The target was the carph-isopro domain-containing protein from Sphingomonas profundi.

Target sequence: MASGLPLFTRFGGIRPMAKTLGEASSNVQDWKRRRRIPTSKQPKVLEIGNRIGLNLTAEDVMFPFPEDRPADHARKPHPDFGDMEPAR

Starting nanobody, numbered sequentially along the chain: QVQLQESGGGLVQAGGSLRLSCAASGTTVSDNVMGWYRQAPGKEREFVATILTDDTTNYADSVKGRFTISRDNAKNTVYLQMNSLKPEDTAVYYCAVFEISRSLGNELVDYWGQGTQVTVSS

Co-folded model of the target and the binder:
């Protein structure tokens, strides 16, 4: 869904986002510079973003820049192949 | 005191068009996020469209390409242009404004109009 856009752009930029969240613009600018929403602010961002129709996931808020999402986020234990023999 | 008054609803045949208006007082439409929501009988209120303070717009997937939200700041009014209407668009449509309340610790407070009925006949 708009997953290719930074969260700040989806909120309309720094000043509109700050106004919508009830945050100082300097705080939101710091969030953008650090490329992270503080953990304590993430629930508010998610809740408010979804009230105004942005259709955000927790991941969208955790990683405001989509390119920062971990490539191995879905890393899980390698399936156990002890019962299977590789073909030769 | 924030007041929102919707108008422009009515009965329309499928494929038709309507334009809803939301006249605001006690708040400024250009300073706040404005939105349209709808509620069909027996269903929860659902998001239709928003317009952000930088004029970025967002739409529900079910209306994208058919509905357009806009505002006229001089008239302090928000519009929803609805084209290619379908029977499933039948609902009461509500205008909303989302304001930060500093007296409530910077909480986002939503104010709603009374709604306008849109009925799309097949």
């Amino acid at each position: 869904m708009a997953s290719g856009l930074p969260l700040f752009t989806r909120f309309g930029g720094i000043r509109p986002m700050a106004k919508t969240l009830g945050e100082a613009s300097s705080n939101v600018q710091d969030w953008k510079r650090r490329r992270r929403i503080p953990t304590s602010k993430q629930p508010k961002v998610l809740e408010i973003g979804n009230r105004i129709g942005l259709n955000l996931t927790a991941e969208d808020v955790m990683f405001p820049f989509p390119e920062d999402r971990p490539a191995d986020h879905a890393r899980k234990p390698h399936p156990d192949f002890g019962d299977m023999e590789p073909a030769r | 005191q924030v007041q929102l008054q919707e108008s422009g609803g009515g009965l329309v045949q499928a494929g038709g068009s309507l334009r809803l208006s939301c006249a605001a007082s006690g708040t400024t439409v250009s300073d706040n996020v404005m939105g349209w929501y709808r509620q069909a009988p027996g269903k929860e209120r659902e998001f239709v469209a928003t317009i952000l303070t930088d004029d970025t717009t967002n739409y529900a997937d079910s209306v994208k390409g058919r509905f357009t939200i806009s505002r006229d700041n001089a008239k302090n009014t928000v519009y929803l242009q609805m084209n290619s209407l379908k029977p499933e668009d039948t609902a009461v449509y509500y205008c909303a404004v989302f304001e930060i309340s500093r007296s409530l610790g910077n909480e986002l407070v939503d104010y709603w109009g009374q709604g306008t009925q849109v009925t799309v006949s097949s």

All structures and effects on binding described here were computational predictions, not measurements.

## Variant 1: Positions 33, 52 and 110

The first variant had leucine in place of the binder's Val33 (CDR1), glutamine in place of Leu52 (CDR2) and lysine in place of Asp110 (CDR3). It scored far below the starting design. Originally, Val33 rested against the target's Ile52, Leu52 lay against its Phe11, and Asp110 formed a salt bridge with its Arg51. The variant could not be placed reliably on the target. Reversing a charge beside an arginine and making a hydrophobic contact polar were both plausible causes, but their effects could not be separated.

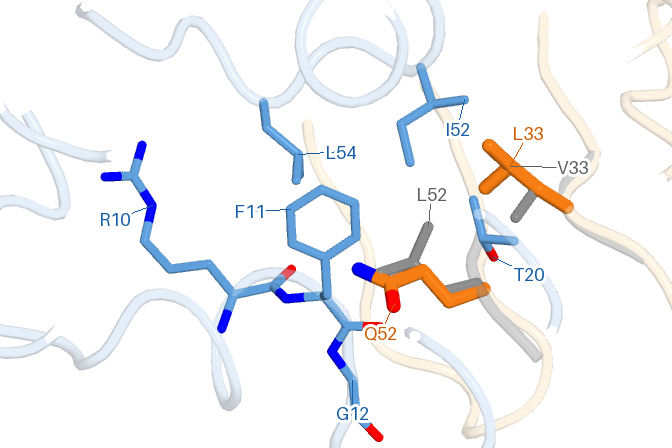
Glutamine in place of Leu52 and leucine in place of Val33, laid onto the earlier pose near target Phe11 and Ile52, with old side chains gray, new ones orange and target residues blue. Dashes in these pictures mark polar contacts in a single prediction; some don't hold up in repeat predictions, and the text doesn't count them.

## Variant 2: Position 110

Tryptophan in place of the binder's Asp110 was predicted to diminish binding. A bulky, neutral indole cannot reproduce the aspartate's salt bridge to target Arg51, and no dependable binding mode emerged. This suggested that the negative charge mattered.

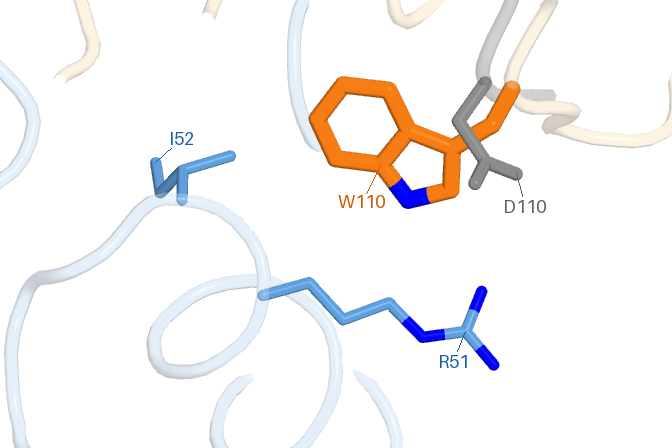
Tryptophan in place of Asp110, beside target Arg51 and Ile52.

## Variant 3: Position 50

With isoleucine in place of Thr50 in CDR2, the predicted effect was strongly negative. Threonine had both leaned on target Ile52 and hydrogen-bonded to its backbone, whereas the variant's position on the target was uncertain. Isoleucine keeps the branched shape but is larger and has no hydroxyl, so it may have crowded the site or left a backbone group without a partner.

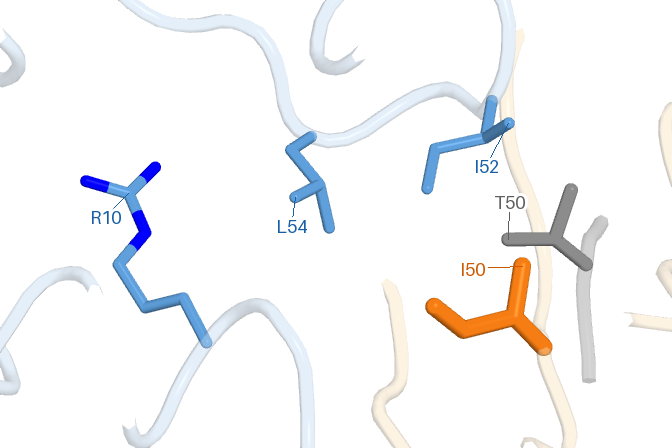
Isoleucine in place of Thr50, with target Arg10, Ile52 and Leu54.

## Variant 4: Position 53

Isoleucine in place of Thr53, also in CDR2, was predicted to boost binding greatly. The threonine had only grazed target Pro16, while isoleucine settled against both Pro16 and Lys19 on a target helix. The proline ring and the aliphatic stem of the lysine offer a nonpolar surface, which the larger hydrophobic side chain probably covered better. This variant became the working design.

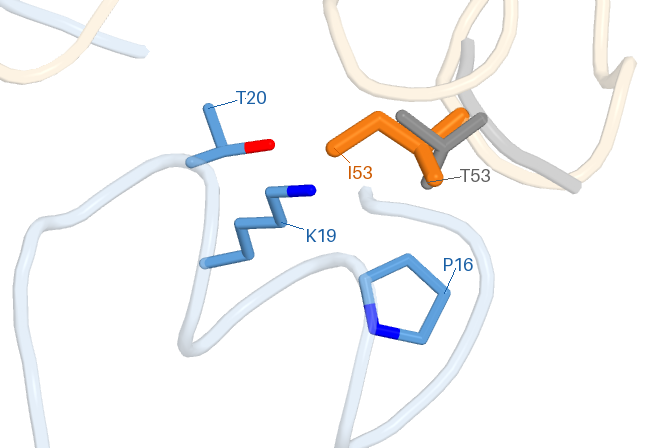
Isoleucine in place of Thr53, near target Pro16, Lys19 and Thr20.

## Variant 5: Position 50

A variant with arginine in place of the binder's Thr50 was far inferior to the working design by the score. Threonine's hydrogen bond and packing at target Ile52 gave way to a complex too uncertain to interpret. A long, charged side chain was probably hard to accommodate where a short one had already reached the target's backbone.

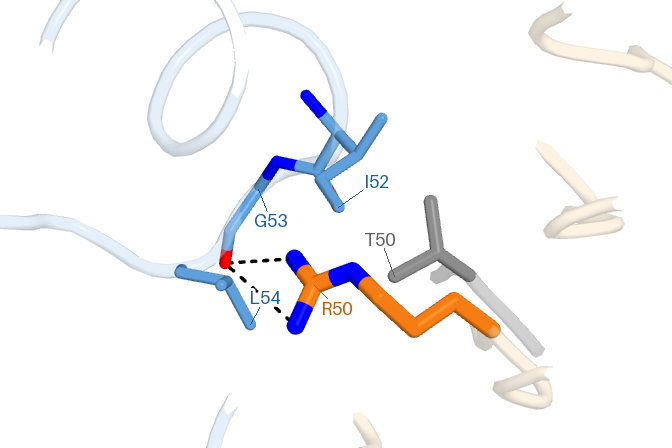
Arginine in place of Thr50, with target Ile52, Gly53 and Leu54.

## Variant 6: Positions 31 and 52

Valine in place of Asp31 in CDR1, together with proline in place of Leu52 in CDR2, scored far below the working design. Asp31 had held target Lys19 through a salt bridge and a backbone hydrogen bond, and Leu52 had covered target Phe11. No trustworthy arrangement was found for the variant. Valine removes the charge, and proline could have distorted CDR2 as well as shortening its reach, so either change may have been responsible.

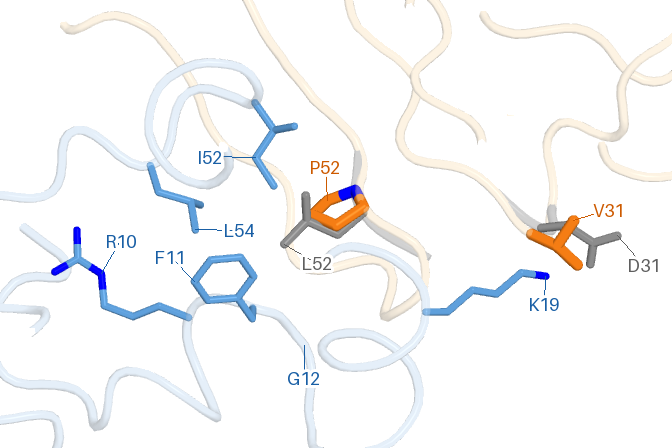
Proline in place of Leu52 and valine in place of Asp31, laid onto the earlier pose near target Phe11, Lys19 and Ile52.

## Variant 7: Positions 54 and 104

The predicted effect was positive for glycine in place of Asp54 in CDR2 combined with arginine in place of Leu104 in CDR3. Asp54 had sat against target Gly12 and Pro16, whereas glycine merely brushed Pro16. Neither residue at binder position 104 made a lasting contact, but the binder's Leu52 gained one with target Ile52. Removing a carboxylate from a largely nonpolar patch may have let CDR2 settle better, although neither change was tested alone. Both entered the working design.

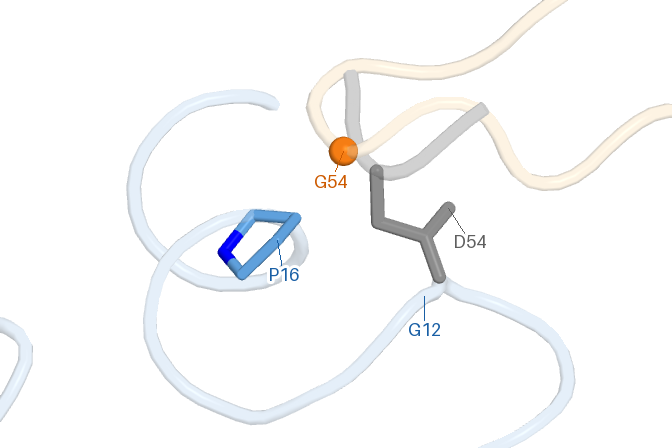
Glycine in place of Asp54, beside target Gly12 and Pro16.

## Variant 8: Positions 98 and 109

Two CDR3 changes, tyrosine in place of Phe98 and aspartate in place of Val109, were predicted to diminish binding sharply. Phe98 had packed against target Ile52. Tyrosine kept that contact, added packing with target Arg51 and hydrogen-bonded to its backbone, while residue 109 stayed at the fringe of that arginine. The contacts therefore did not explain the loss. Burying a hydroxyl or altering the loop with a new charge might have carried a cost.

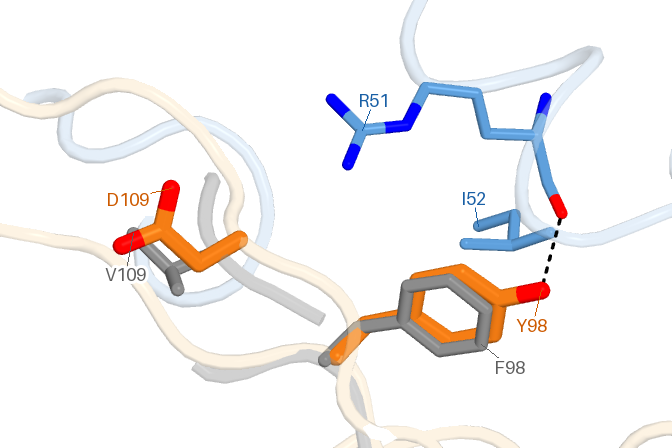
Tyrosine in place of Phe98 and aspartate in place of Val109, with target Arg51 and Ile52.

## Variant 9: Position 109

Leucine in place of the binder's Val109 scored about level with the working design. Both side chains made only glancing contact with target Arg51, so exchanging one aliphatic group for another presumably altered little at the interface. Valine was retained.

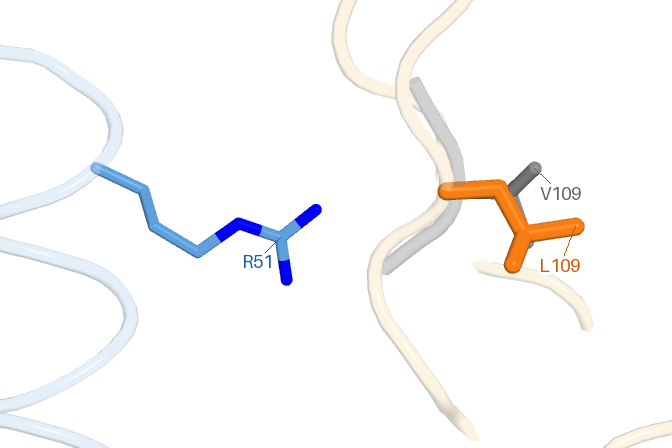
Leucine in place of Val109, near target Arg51.

## Variant 10: Positions 50, 99 and 108

This variant carried asparagine in place of Thr50 in CDR2, with glutamine in place of Glu99 and phenylalanine in place of Leu108 in CDR3. It was superior by the score, and all three changes joined the working design.

Phe108 kept the leucine's packing against target Ile48 and Arg51 and its backbone hydrogen bond to Arg51, and it also reached target Ile52. Asn50 preserved the hydrogen bond to that isoleucine's backbone but gave up the packing, and residue 99 had no persistent contact before or after. Elsewhere, the binder's Leu52 lost touch with target Ile52, as did the binder's Ile100 with target Thr20. Broader coverage by the aromatic ring was an attractive explanation, but the gain could be assigned only to the combination.

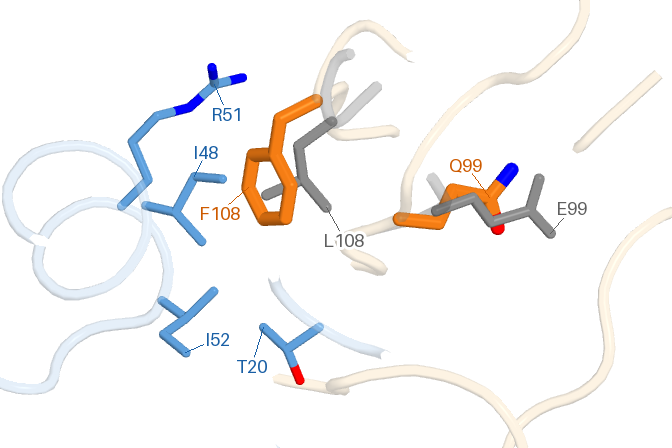
Phenylalanine in place of Leu108 and glutamine in place of Glu99, with target Thr20, Ile48, Arg51 and Ile52.

## Variant 11: Positions 50 and 98

Glycine in place of the binder's Asn50 and isoleucine in place of its Phe98 had a strongly negative predicted effect. Glycine lost the hydrogen bond to the backbone of target Ile52. Phe98 had by now spanned target Arg51 and Ile52, but isoleucine reached only Arg51. The binder's Phe108 also let go of both residues and met target Lys44, while the binder's Phe47 and Leu52 picked up contacts with Ile52. Together, the two smaller side chains seemed to have rearranged the center of the interface.

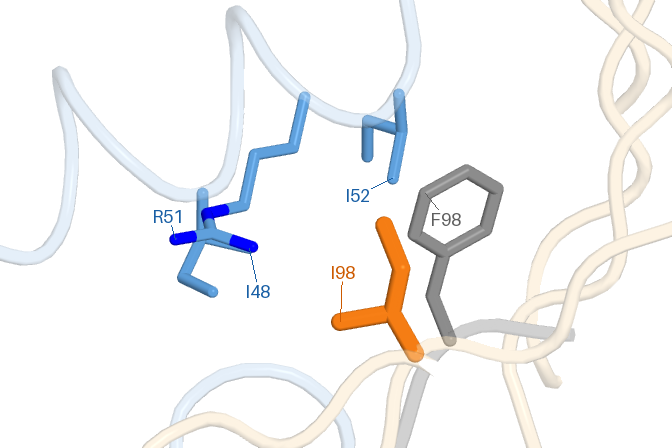
Isoleucine in place of Phe98, near target Ile48, Arg51 and Ile52.

## Variant 12: Position 53

With leucine in place of the binder's Ile53, the variant scored below the working design. Leucine still lay against target Pro16 and Lys19, but the salt bridge from the binder's Asp31 to Lys19 disappeared. Since the two side chains are isomers, shape was the likely cause, perhaps through a shift in the lysine's position.

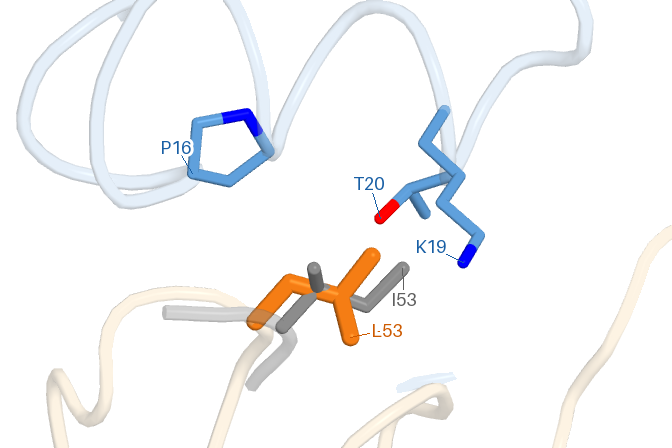
Leucine in place of Ile53, with target Pro16, Lys19 and Thr20.

## Variant 13: Position 53

Glutamine in place of the binder's Ile53 was predicted to diminish binding. It too contacted target Pro16 and Lys19, so no missing contact accounted for the result. Taken with threonine and leucine, it suggested that this site preferred a side chain both hydrophobic and branched close to the backbone.

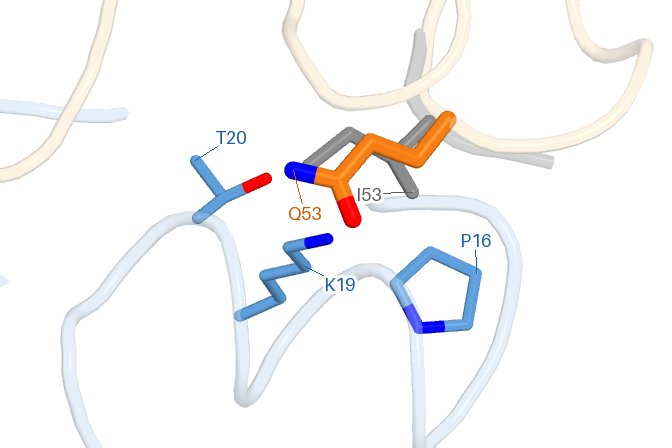
Glutamine in place of Ile53, beside target Pro16, Lys19 and Thr20.

## Variant 14: Position 58

For tyrosine in place of Asn58 in CDR2, the predicted effect was essentially neutral. Asparagine had scarcely reached target Leu54, whereas tyrosine packed against target Arg10 and Leu54 and hydrogen-bonded to the Arg10 backbone. Why these added contacts brought no benefit was unclear, and the change was not kept.

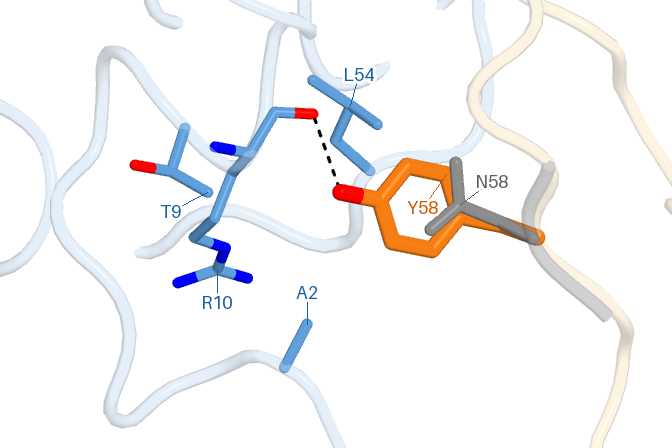
Tyrosine in place of Asn58, with target Ala2, Thr9, Arg10 and Leu54.

## Variant 15: Position 108

Serine in place of the binder's Phe108 was far inferior by the score. Phenylalanine had covered target Ile48, Arg51 and Ile52, but serine retained only a marginal contact with Arg51, without the backbone hydrogen bond. The binder's Ile100 also came away from target Gly22. A large hydrophobic side chain here, whether leucine or phenylalanine, probably helped seat CDR3 as a whole.

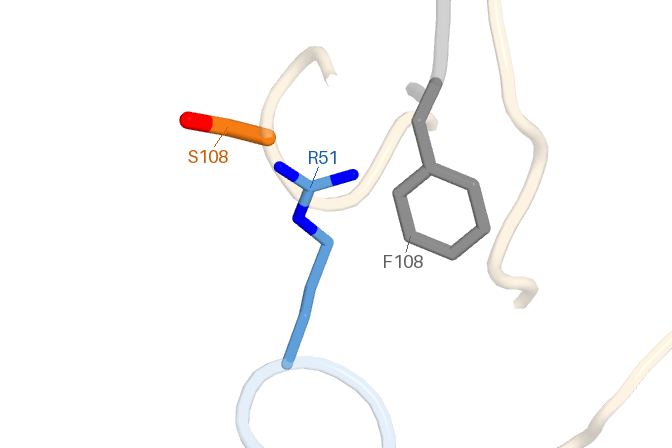
Serine in place of Phe108 near target Arg51, with the old binder laid onto the new pose.

## Variant 16: Position 110

Glutamate in place of the binder's Asp110 left predicted binding about unchanged. The salt bridge to target Arg51 survived the extra methylene group. Set against the tryptophan result, this implied that charge mattered more than exact length. Aspartate stayed in the working design.

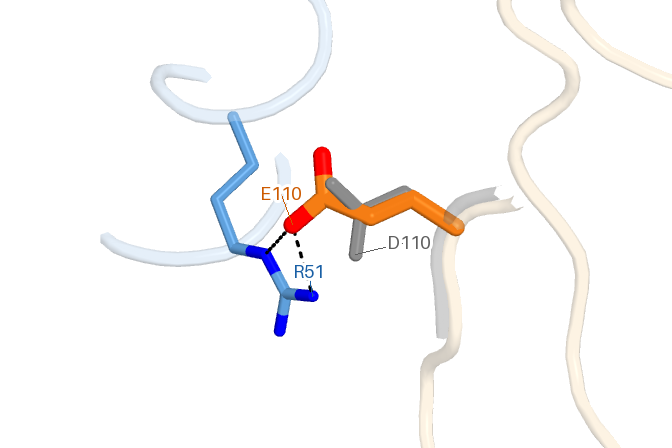
Glutamate in place of Asp110, beside target Arg51.

## Variant 17: Position 100

Aspartate in place of Ile100 in CDR3 scored far below the working design. Isoleucine had nestled against target Leu21 and Gly22, whereas aspartate only skimmed the target from Lys19 to Gly22. A short carboxylate is costly to strip of water and was probably a poor match for this uncharged patch, despite the nearby lysine.

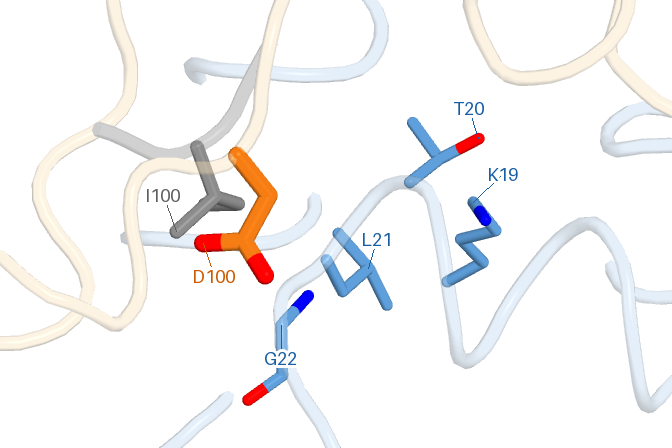
Aspartate in place of Ile100, with target Lys19, Thr20, Leu21 and Gly22.

## The resulting design and the target's preferences

The best design was variant 10, which scored far above the starting nanobody and had a confidently predicted interface. It differed from the start by carrying Asn50, Ile53, Gly54, Gln99, Arg104 and Phe108.

Final sequence: QVQLQESGGGLVQAGGSLRLSCAASGTTVSDNVMGWYRQAPGKEREFVANILIGDTTNYADSVKGRFTISRDNAKNTVYLQMNSLKPEDTAVYYCAVFQISRSRGNEFVDYWGQGTQVTVSS

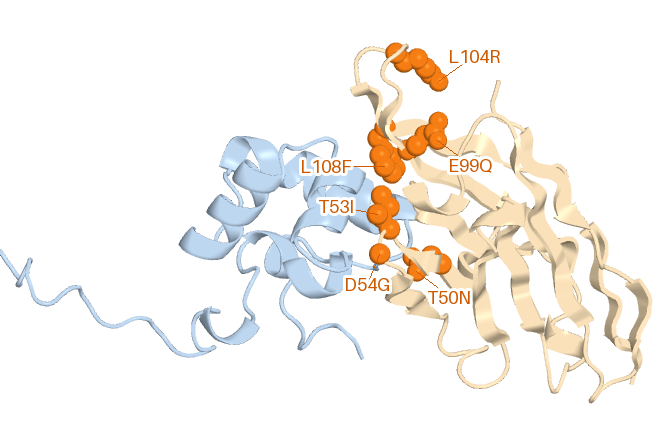
The whole final complex, with the target pale blue, the binder pale orange and the side chains that differ from the start shown as orange spheres.

The predictions favored a binder built around the target's Ile48, Arg51 and Ile52. This patch was best served by a large hydrophobic residue at binder position 108, an acidic residue of either length at 110, and a compact hydrogen-bonding residue, threonine or asparagine, at 50. Phenylalanine appeared to suit position 98, although it was only ever replaced alongside another change. The binder's Val33 and its framework residues Tyr37 and Phe47 completed the contacts in this area.

Along the target's surface from Phe11 to Gly22, the predictions favored isoleucine at binder position 53, the only single change to give a large gain, and a hydrophobic residue such as isoleucine at 100. The best design also kept the binder's Leu52 against target Phe11 and its Asp31 paired with target Lys19. Gly54, Gln99 and Arg104 in the binder arrived in combinations, so their individual value remained unknown.

The changes to avoid, by these predictions, were removing the negative charge at binder position 110, placing a nonpolar or long charged side chain at 50, and putting small polar or charged residues at 100 or 108. Even leucine was an inferior substitute at 53, and extra contacts alone, as at 58, did not ensure better predicted binding.